A surface of β-strands and loops that mixes long, charged side chains with a few nonpolar ones poses a problem of balance. A binder must cover the nonpolar patches while compensating any charges it pulls away from water. The site considered here, rich in arginine and lysine, belongs to a transthyretin-like family protein from Panagrolaimus.

Target sequence: MFGFSTAGLLSRTQSTAIRGSVICGGKRFGTVRLELWDKDRTDPDDLMMKPVKISYGDTFTLEGKENELTTIDPELRIIHNCGYENERCLKKSIVLISDEYVTDGPIPKKLFRAGTIDLRKMKSTDTKECN

Starting minibinder, 78 residues: GPEYEQDELADALDEEEDPELLEDIVTAFKDFKDALEQGAPPGEVMEKFQYYEMLKRFYEESLARRAERRARRAAAAQ

Predicted structure:
């Protein structure tokens, strides 16, 4: 056995950070859950930080890291019910974070400023969180 | 860094690129201080402090970018 984890010996820590706010146009109150993920085509996707819950209009700043051989593909997943308040299942909307905002190292050097994210203008898909 | 740190942040609120960042730093420091004074779990206190430090890092980066732009404008005017 070469060691505990070959990935840990041959991989590099990569990081990213994103700042913005989330609104649901026409609604004053509500909350969303923010999740920062590394999307992986060959392995299960990995969560890069502890999820955060915010209210509509709050400014958020998130940073996360992952050990990975190849360049990570980070995305912000927003779990919400904007425009679907009568449906059983929460929705997911995705903000892609381009490779430009990926740092080779555990501390992000560039901050992706997403601005105000209006969930009414985004595509939303179902999640498994229902009722 | 109670009063002098707050004074620095107040002086910098004139910045137009991301005025909300300074307010967020002030709020993050207050949240950390409140958690510490109320005896919150040490892990929670540390998380709030780390969040505050992260925002400061990005603010300091924005100051460096602004200083670079000023230098370029000064050079171009010569």
């Amino acid at each position: 056995m070469f060691g505990f984890s070959t990935a840990g010996l041959l991989s590099r820590t990569q990081s990213t950070a994103i700042r913005g706010s989330v609104i649901c146009g026409g609604k004053r109150f509500g909350t969303v859950r923010l999740e920062l993920w590394d999307k992986d085509r060959t392995d299960p996707d990995d969560l890069m930080m502890k999820p955060v819950k915010i209210s509509y209009g709050d400014t958020f700043t998130l940073e996360g890291k992952e050990n990975e051989l190849t360049t990570i593909d980070p995305e912000l997943r927003i779990i919400h019910n904007c425009g679907y308040e009568n449906e059983r299942c929460l929705k997911k909307s995705i903000v892609l974070i381009s490779d430009e905002y990926v740092t080779d190292g555990p501390i992000p050097k560039k901050l992706f400023r997403a601005g105000t994210i209006d969930l009414r203008k985004m595509k939303s898909t179902d999640t498994k969180e229902c009722n | 860094g109670p009063e002098y740190e707050q004074d620095e942040l107040a002086d910098a609120l004139d910045e137009e690129e991301d005025p909300e960042l300074l307010e967020d730093i002030v709020t993050a420091f207050k949240d950390f201080k409140d958690a510490l004074e109320q005896g919150a779990p040490p892990g929670e206190v540390m998380e709030k402090f780390q969040y505050y430090e992260m925002l400061k890092r990005f603010y300091e980066e924005s100051l460096a970018r602004r200083a670079e732009r000023r230098a370029r404008r000064a050079a171009a005017a010569q």

All structures and outcomes here come from computational prediction of the complex and its interface, with nothing measured. Each variant is built on and compared with the best design so far, called the reference. Target residues are marked as such, and all others are the binder's.

Predicted affinity following D24Q+V26N+F58R turns out far lower, with no reliable placement of the binder. In the reference, D24 on helix 1 forms a salt bridge with target R19, V26 has no consistent partner, and F58 on helix 2 rests against target A17 and L111. Removing a charge pair and bringing a cation to a nonpolar patch could both be costly.

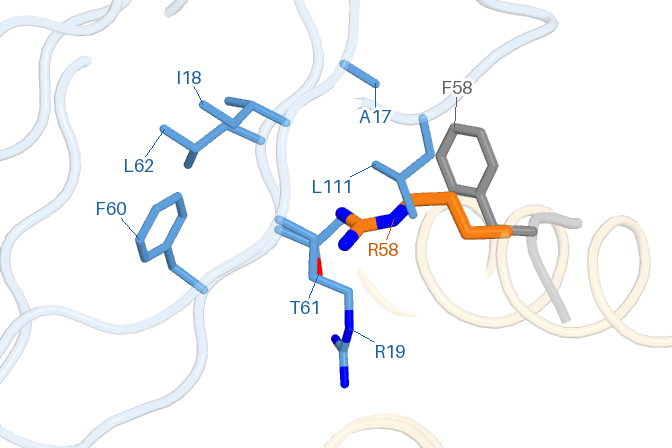
F58R overlaid on the reference pose near target A17, R19 and L111, with the old side chain gray, the new orange and target residues blue. Only one of the repeated predictions is pictured each time, with dashes for its possible hydrogen bonds; the text counts only contacts that most of the models share.

The computed binding verdict on R57D+E61R is much worse, and the binder's position is uncertain. On helix 2, R57 normally pairs with target E63 and leans on target I107, while E61 grazes target K109. Reversing both charges probably sets like against like at each spot.

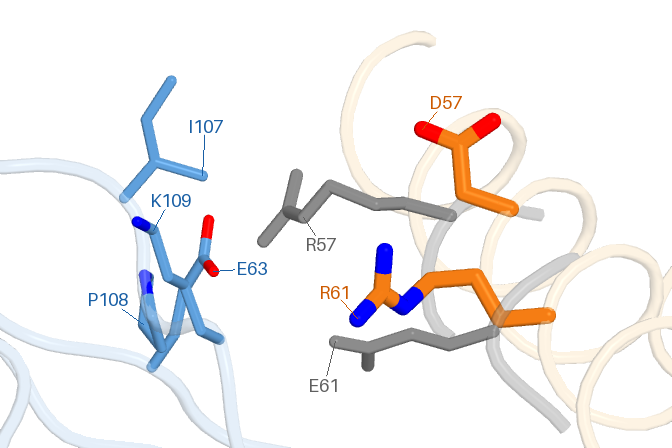
R57D+E61R overlaid on the reference pose near target E63, I107 and K109.

When binding is modelled for Y51F+L55H+E61Y, the changes help. All lie on helix 2. F51 keeps the contact with target T61, H55 adds a hydrogen bond to that threonine which leucine cannot make, and Y61 lies against target K109. The binder shifts, losing the D18 salt bridges but gaining one between E20 and target R113. No single change can take the credit, and all three enter the reference.

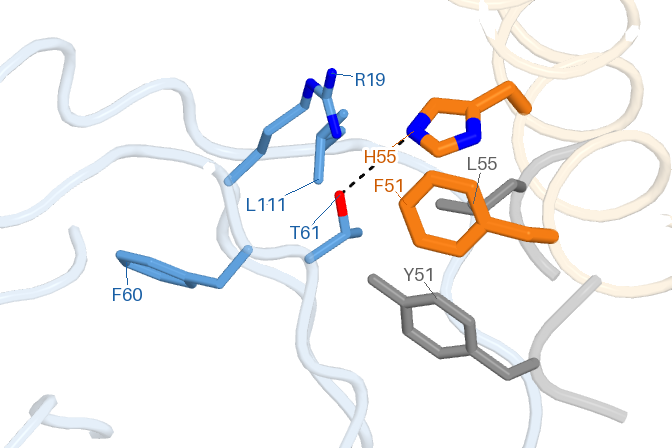
L55H and Y51F beside target R19 and T61.

The D24Q+Y61E variant is set against the reference, and its predicted binding is far inferior. D24 bridges target R19 and R113, whereas Q24 hydrogen-bonds to target T61, and E61 only brushes target K109. Other acids on helix 1 pick up the arginines as the binder shifts, apparently without making up for the loss.

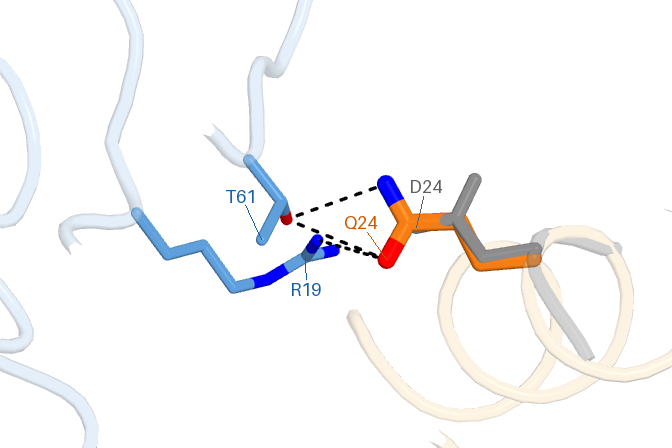
D24Q near target R19 and T61, with the reference overlaid on the variant's pose.

As a result of F51L+Y61E, computed affinity increases, and both changes are carried forward. The smaller L51 still meets target T61, E61 now rests on target K109, and H55 gains packing and a hydrogen bond with target R19. Leucine may give the nearby histidine room to settle. Since Y61E is tolerated here, D24Q is the likelier cause of the preceding loss.

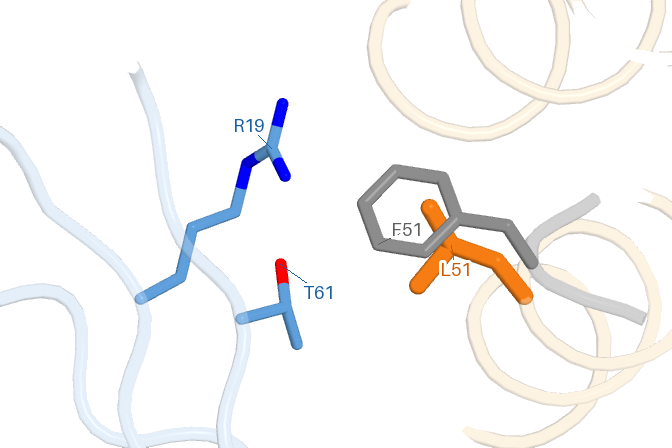
F51L beside target R19 and T61.

With E20D+H55W in place, the target is predicted to be engaged less well than by the reference. The shorter D20 loses the salt bridge to target R113. W55 lies against target T61 and E63 but lacks histidine's hydrogen bonds to target R19 and T61, and the binder docks differently. Reach and polar pairing seem to matter more here than bulk.

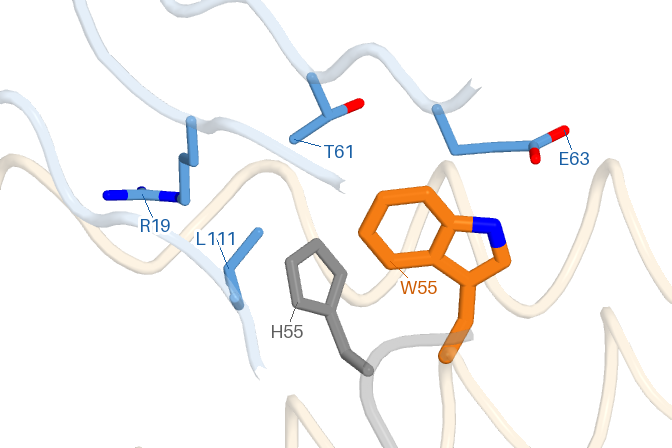
H55W among target R19, T61 and E63.

Expected affinity following E17R+F58L turns out much lower, and no dependable complex emerges. In the reference, E17 on helix 1 touches target R113, which an arginine could repel. F58 nestles among target A17 and the loop from P108 to L111, a space leucine probably fills less completely.

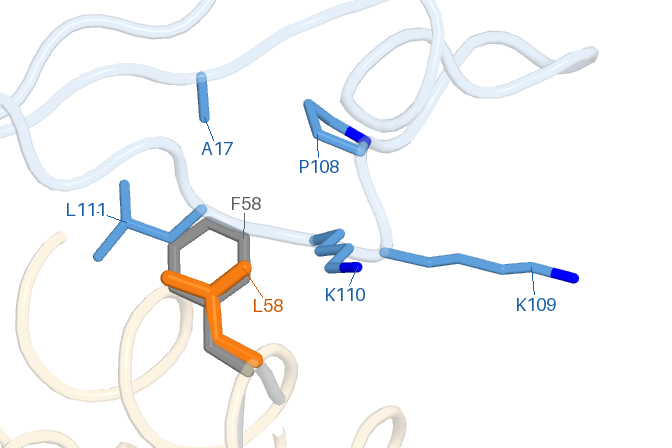
F58L overlaid on the reference pose near target A17 and P108 to L111.

For L51Y+E61D, the verdict is sharply worsened predicted binding, without a trustworthy pose. Tyrosine adds bulk where L51 meets target T61, and aspartate shortens the side chain that reaches target K109. Yet the starting design docks with Y51, so the contacts do not fully explain a loss this large.

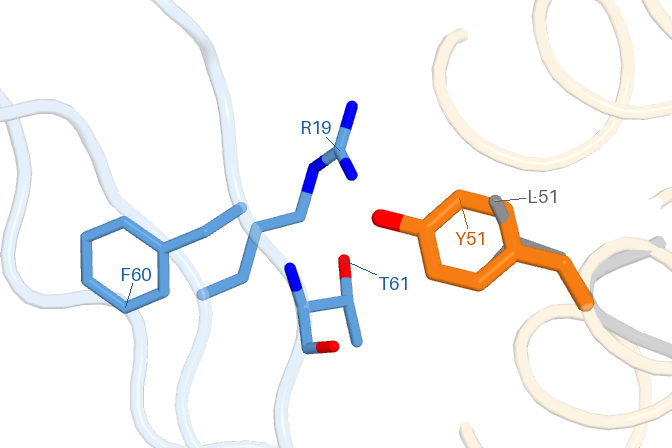
L51Y overlaid on the reference pose near target R19 and T61.

Evaluated in the model, L51I+F58L+R65K hurts binding badly and leaves the docking unresolved. Isoleucine alters the branching beside target T61, and the F58 ring is again gone. R65 on helix 2 normally hydrogen-bonds to the backbone of target K109 and lies along target K110 despite their shared charge. Lysine keeps the charge but may not reproduce that geometry.

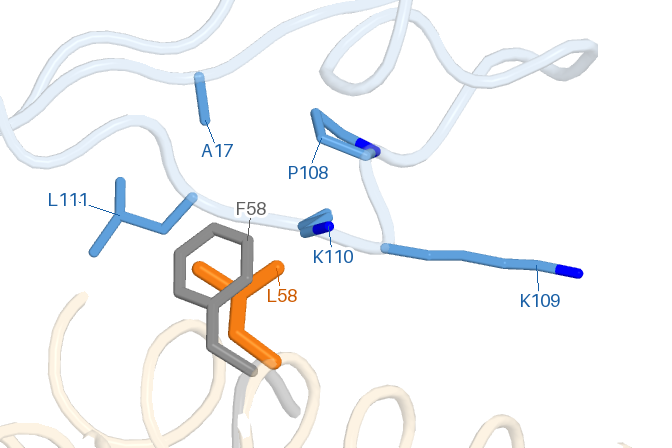
F58L on the reference pose, with target A17, P108, K109, K110 and L111.

Set against the reference, L21Q+H55S+R65S is computed to bind far less well, with no convincing placement. L21 on helix 1 only skims target R113, so the serines are the stronger suspects. They are probably too short to replace the hydrogen bonds from H55 to target R19 and T61, and from R65 to the target loop.

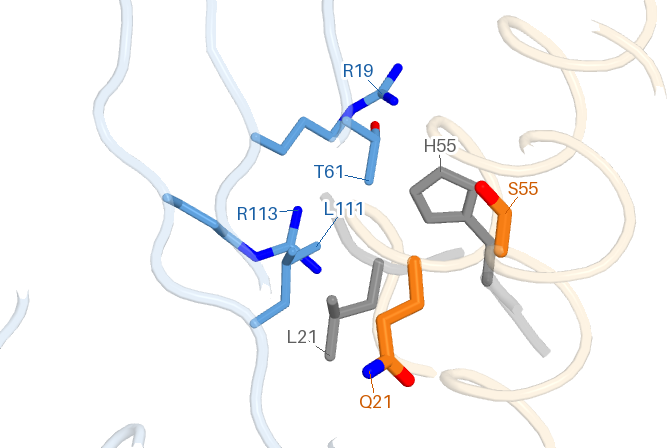
H55S and L21Q with target R19, T61 and R113.

As a result of L21H+E61Y, predicted affinity rises, and this variant becomes the reference. H21 turns a marginal contact with target R113 into a hydrogen bond, while Y61 rests on target K109 as glutamate did. Both residues at position 61 have appeared in improved variants, so the new hydrogen bond is a plausible explanation, though it is not tested alone.

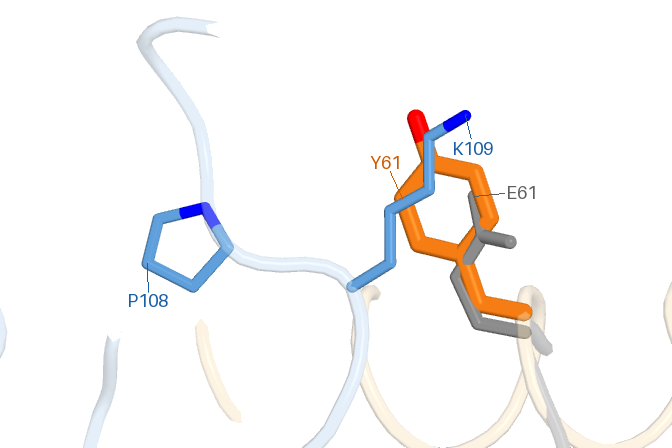
E61Y beside target P108 and K109.

With D14N+R57Y+R65Q in place, modelled engagement of the target is far poorer. N14 gives up only a faint touch on target K110. Y57, however, loses arginine's salt bridge to target E63, its packing against target I107 and its hydrogen bond to the backbone of target P108. Q65 also lets go of the loop, and the binder shifts. The two arginines appear to hold helix 2 in position.

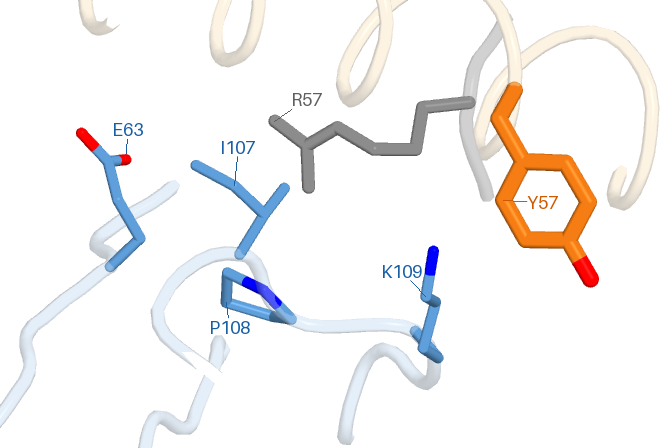
R57Y with target E63, I107, P108 and K109.

Computed affinity following E20Q+F58L turns out lower. Q20 keeps a hydrogen bond to target R113 but loses the charge pairing. L58 still contacts target K109 to L111 but no longer reaches target A17 or P108. This supports the idea that the space suits a broad ring, although either change could account for the decline.

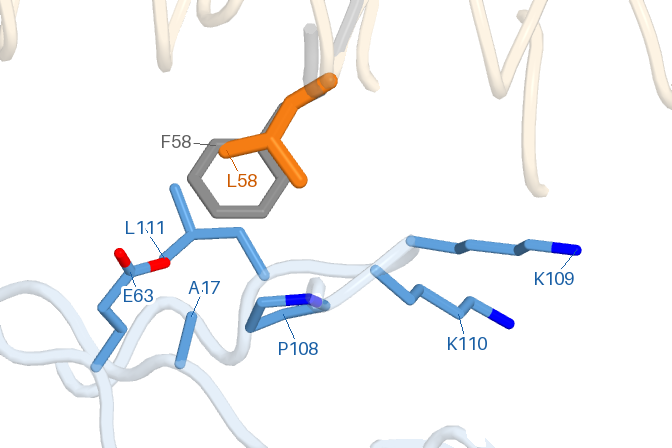
F58L among target A17, E63 and P108 to L111.

The predicted binding verdict on E17V+R65A is far worse. Neither new side chain keeps a stable contact. Because E17 only grazes target R113 in this reference, the likelier cost is losing R65, with its hydrogen bond to the backbone of target K109 and its packing along target K110.

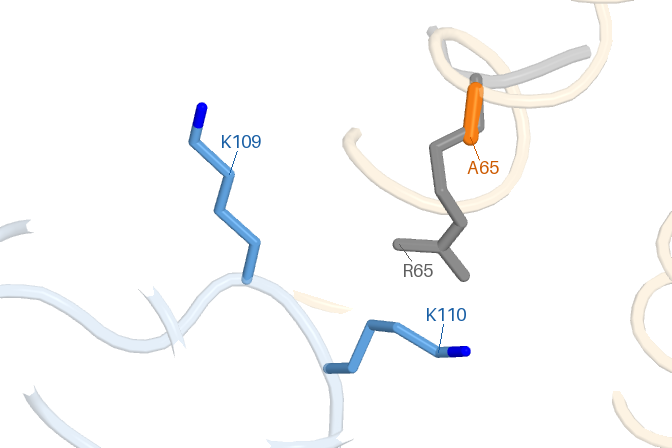
R65A beside target K109 and K110.

When binding is computed for M54T+F58K, the pair hurts it greatly, and the binder cannot be placed with any certainty. M54 on helix 2 lies against target E63, which the shorter threonine may not reach. Lysine at position 58 gives up the ring and would bring a positive charge close to target K109 and K110, probably a poor match in both shape and charge.

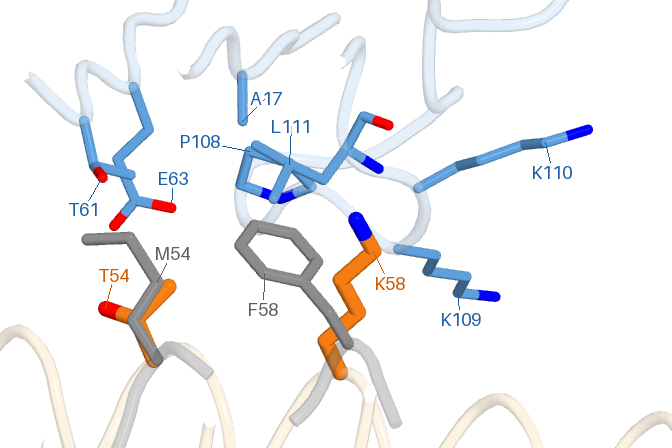
F58K and M54T overlaid on the reference pose near target A17, E63 and P108 to L111.

Compared with the reference, H55N+R65K shows greatly inferior predicted binding. N55 preserves the hydrogen bond to target R19, but both it and D24 stop packing against that arginine. K65 has no lasting contact with the loop. These changes look conservative, which suggests that the flat imidazole and guanidinium groups offer shape as well as polarity.

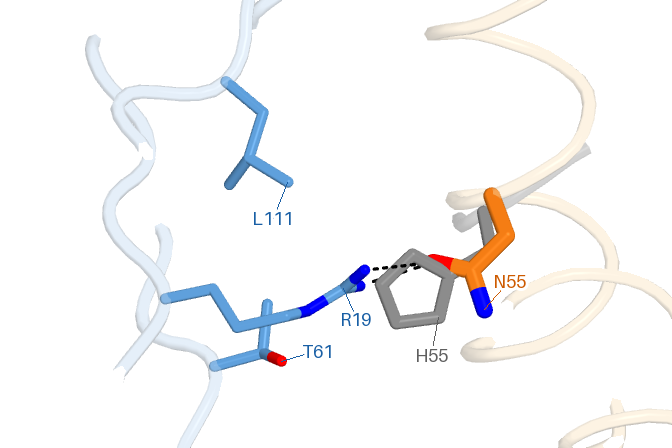
H55N near target R19, T61 and L111.

As a result of R57Y+Y61H+R65D, expected affinity falls steeply. Y57 merely brushes target K109, H61 and D65 have no steady partners, and the binder adopts a different pose. An acid at position 65 might look attractive near the target's lysines, but no salt bridge forms there. Losing three holds on the same loop probably explains the result.

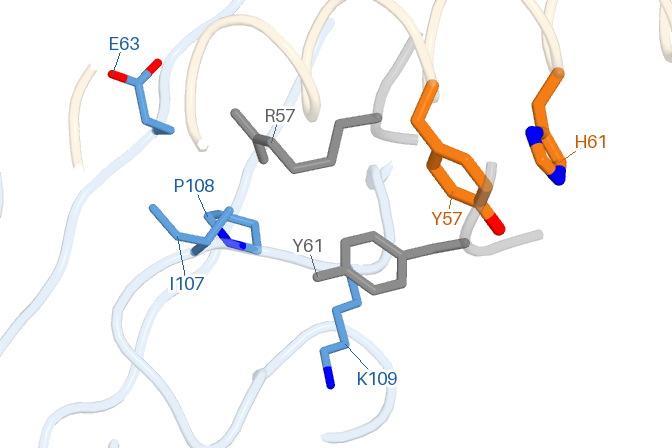
R57Y and Y61H with target E63, I107, P108 and K109.

The best design overall differs from the start by L21H+Y51L+L55H+E61Y. It is predicted to bind far better than the starting design, and its interface is modelled with confidence.

Final sequence: GPEYEQDELADALDEEEDPEHLEDIVTAFKDFKDALEQGAPPGEVMEKFQLYEMHKRFYEYSLARRAERRARRAAAAQ

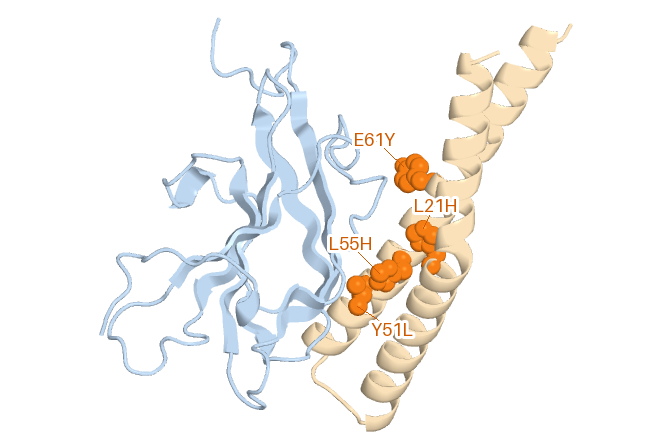
The final complex, with the target pale blue, the binder pale orange and the side chains that differ from the start as orange spheres.

The predictions favor a binder that grips the target's I107 to L111 loop with helix 2. That means an aromatic F58 between the loop and target A17, R57 paired with target E63, and R65 reaching the loop backbone. Beside them, H55 hydrogen-bonds to target R19, L51 and M54 cover target T61 and E63, and either tyrosine or glutamate at position 61 can rest on target K109. On helix 1, the favored residues are the acids E20 and D24, which between them pair with target R19 and R113, and a hydrogen-bonding H21.

The predictions argue against a smaller or charged residue at position 58, replacing either arginine or H55, and neutralizing the two acids or shortening E20. Because every variant combines changes, these preferences are inferences, but together they suggest that this site needs reach and shape as much as complementary charge.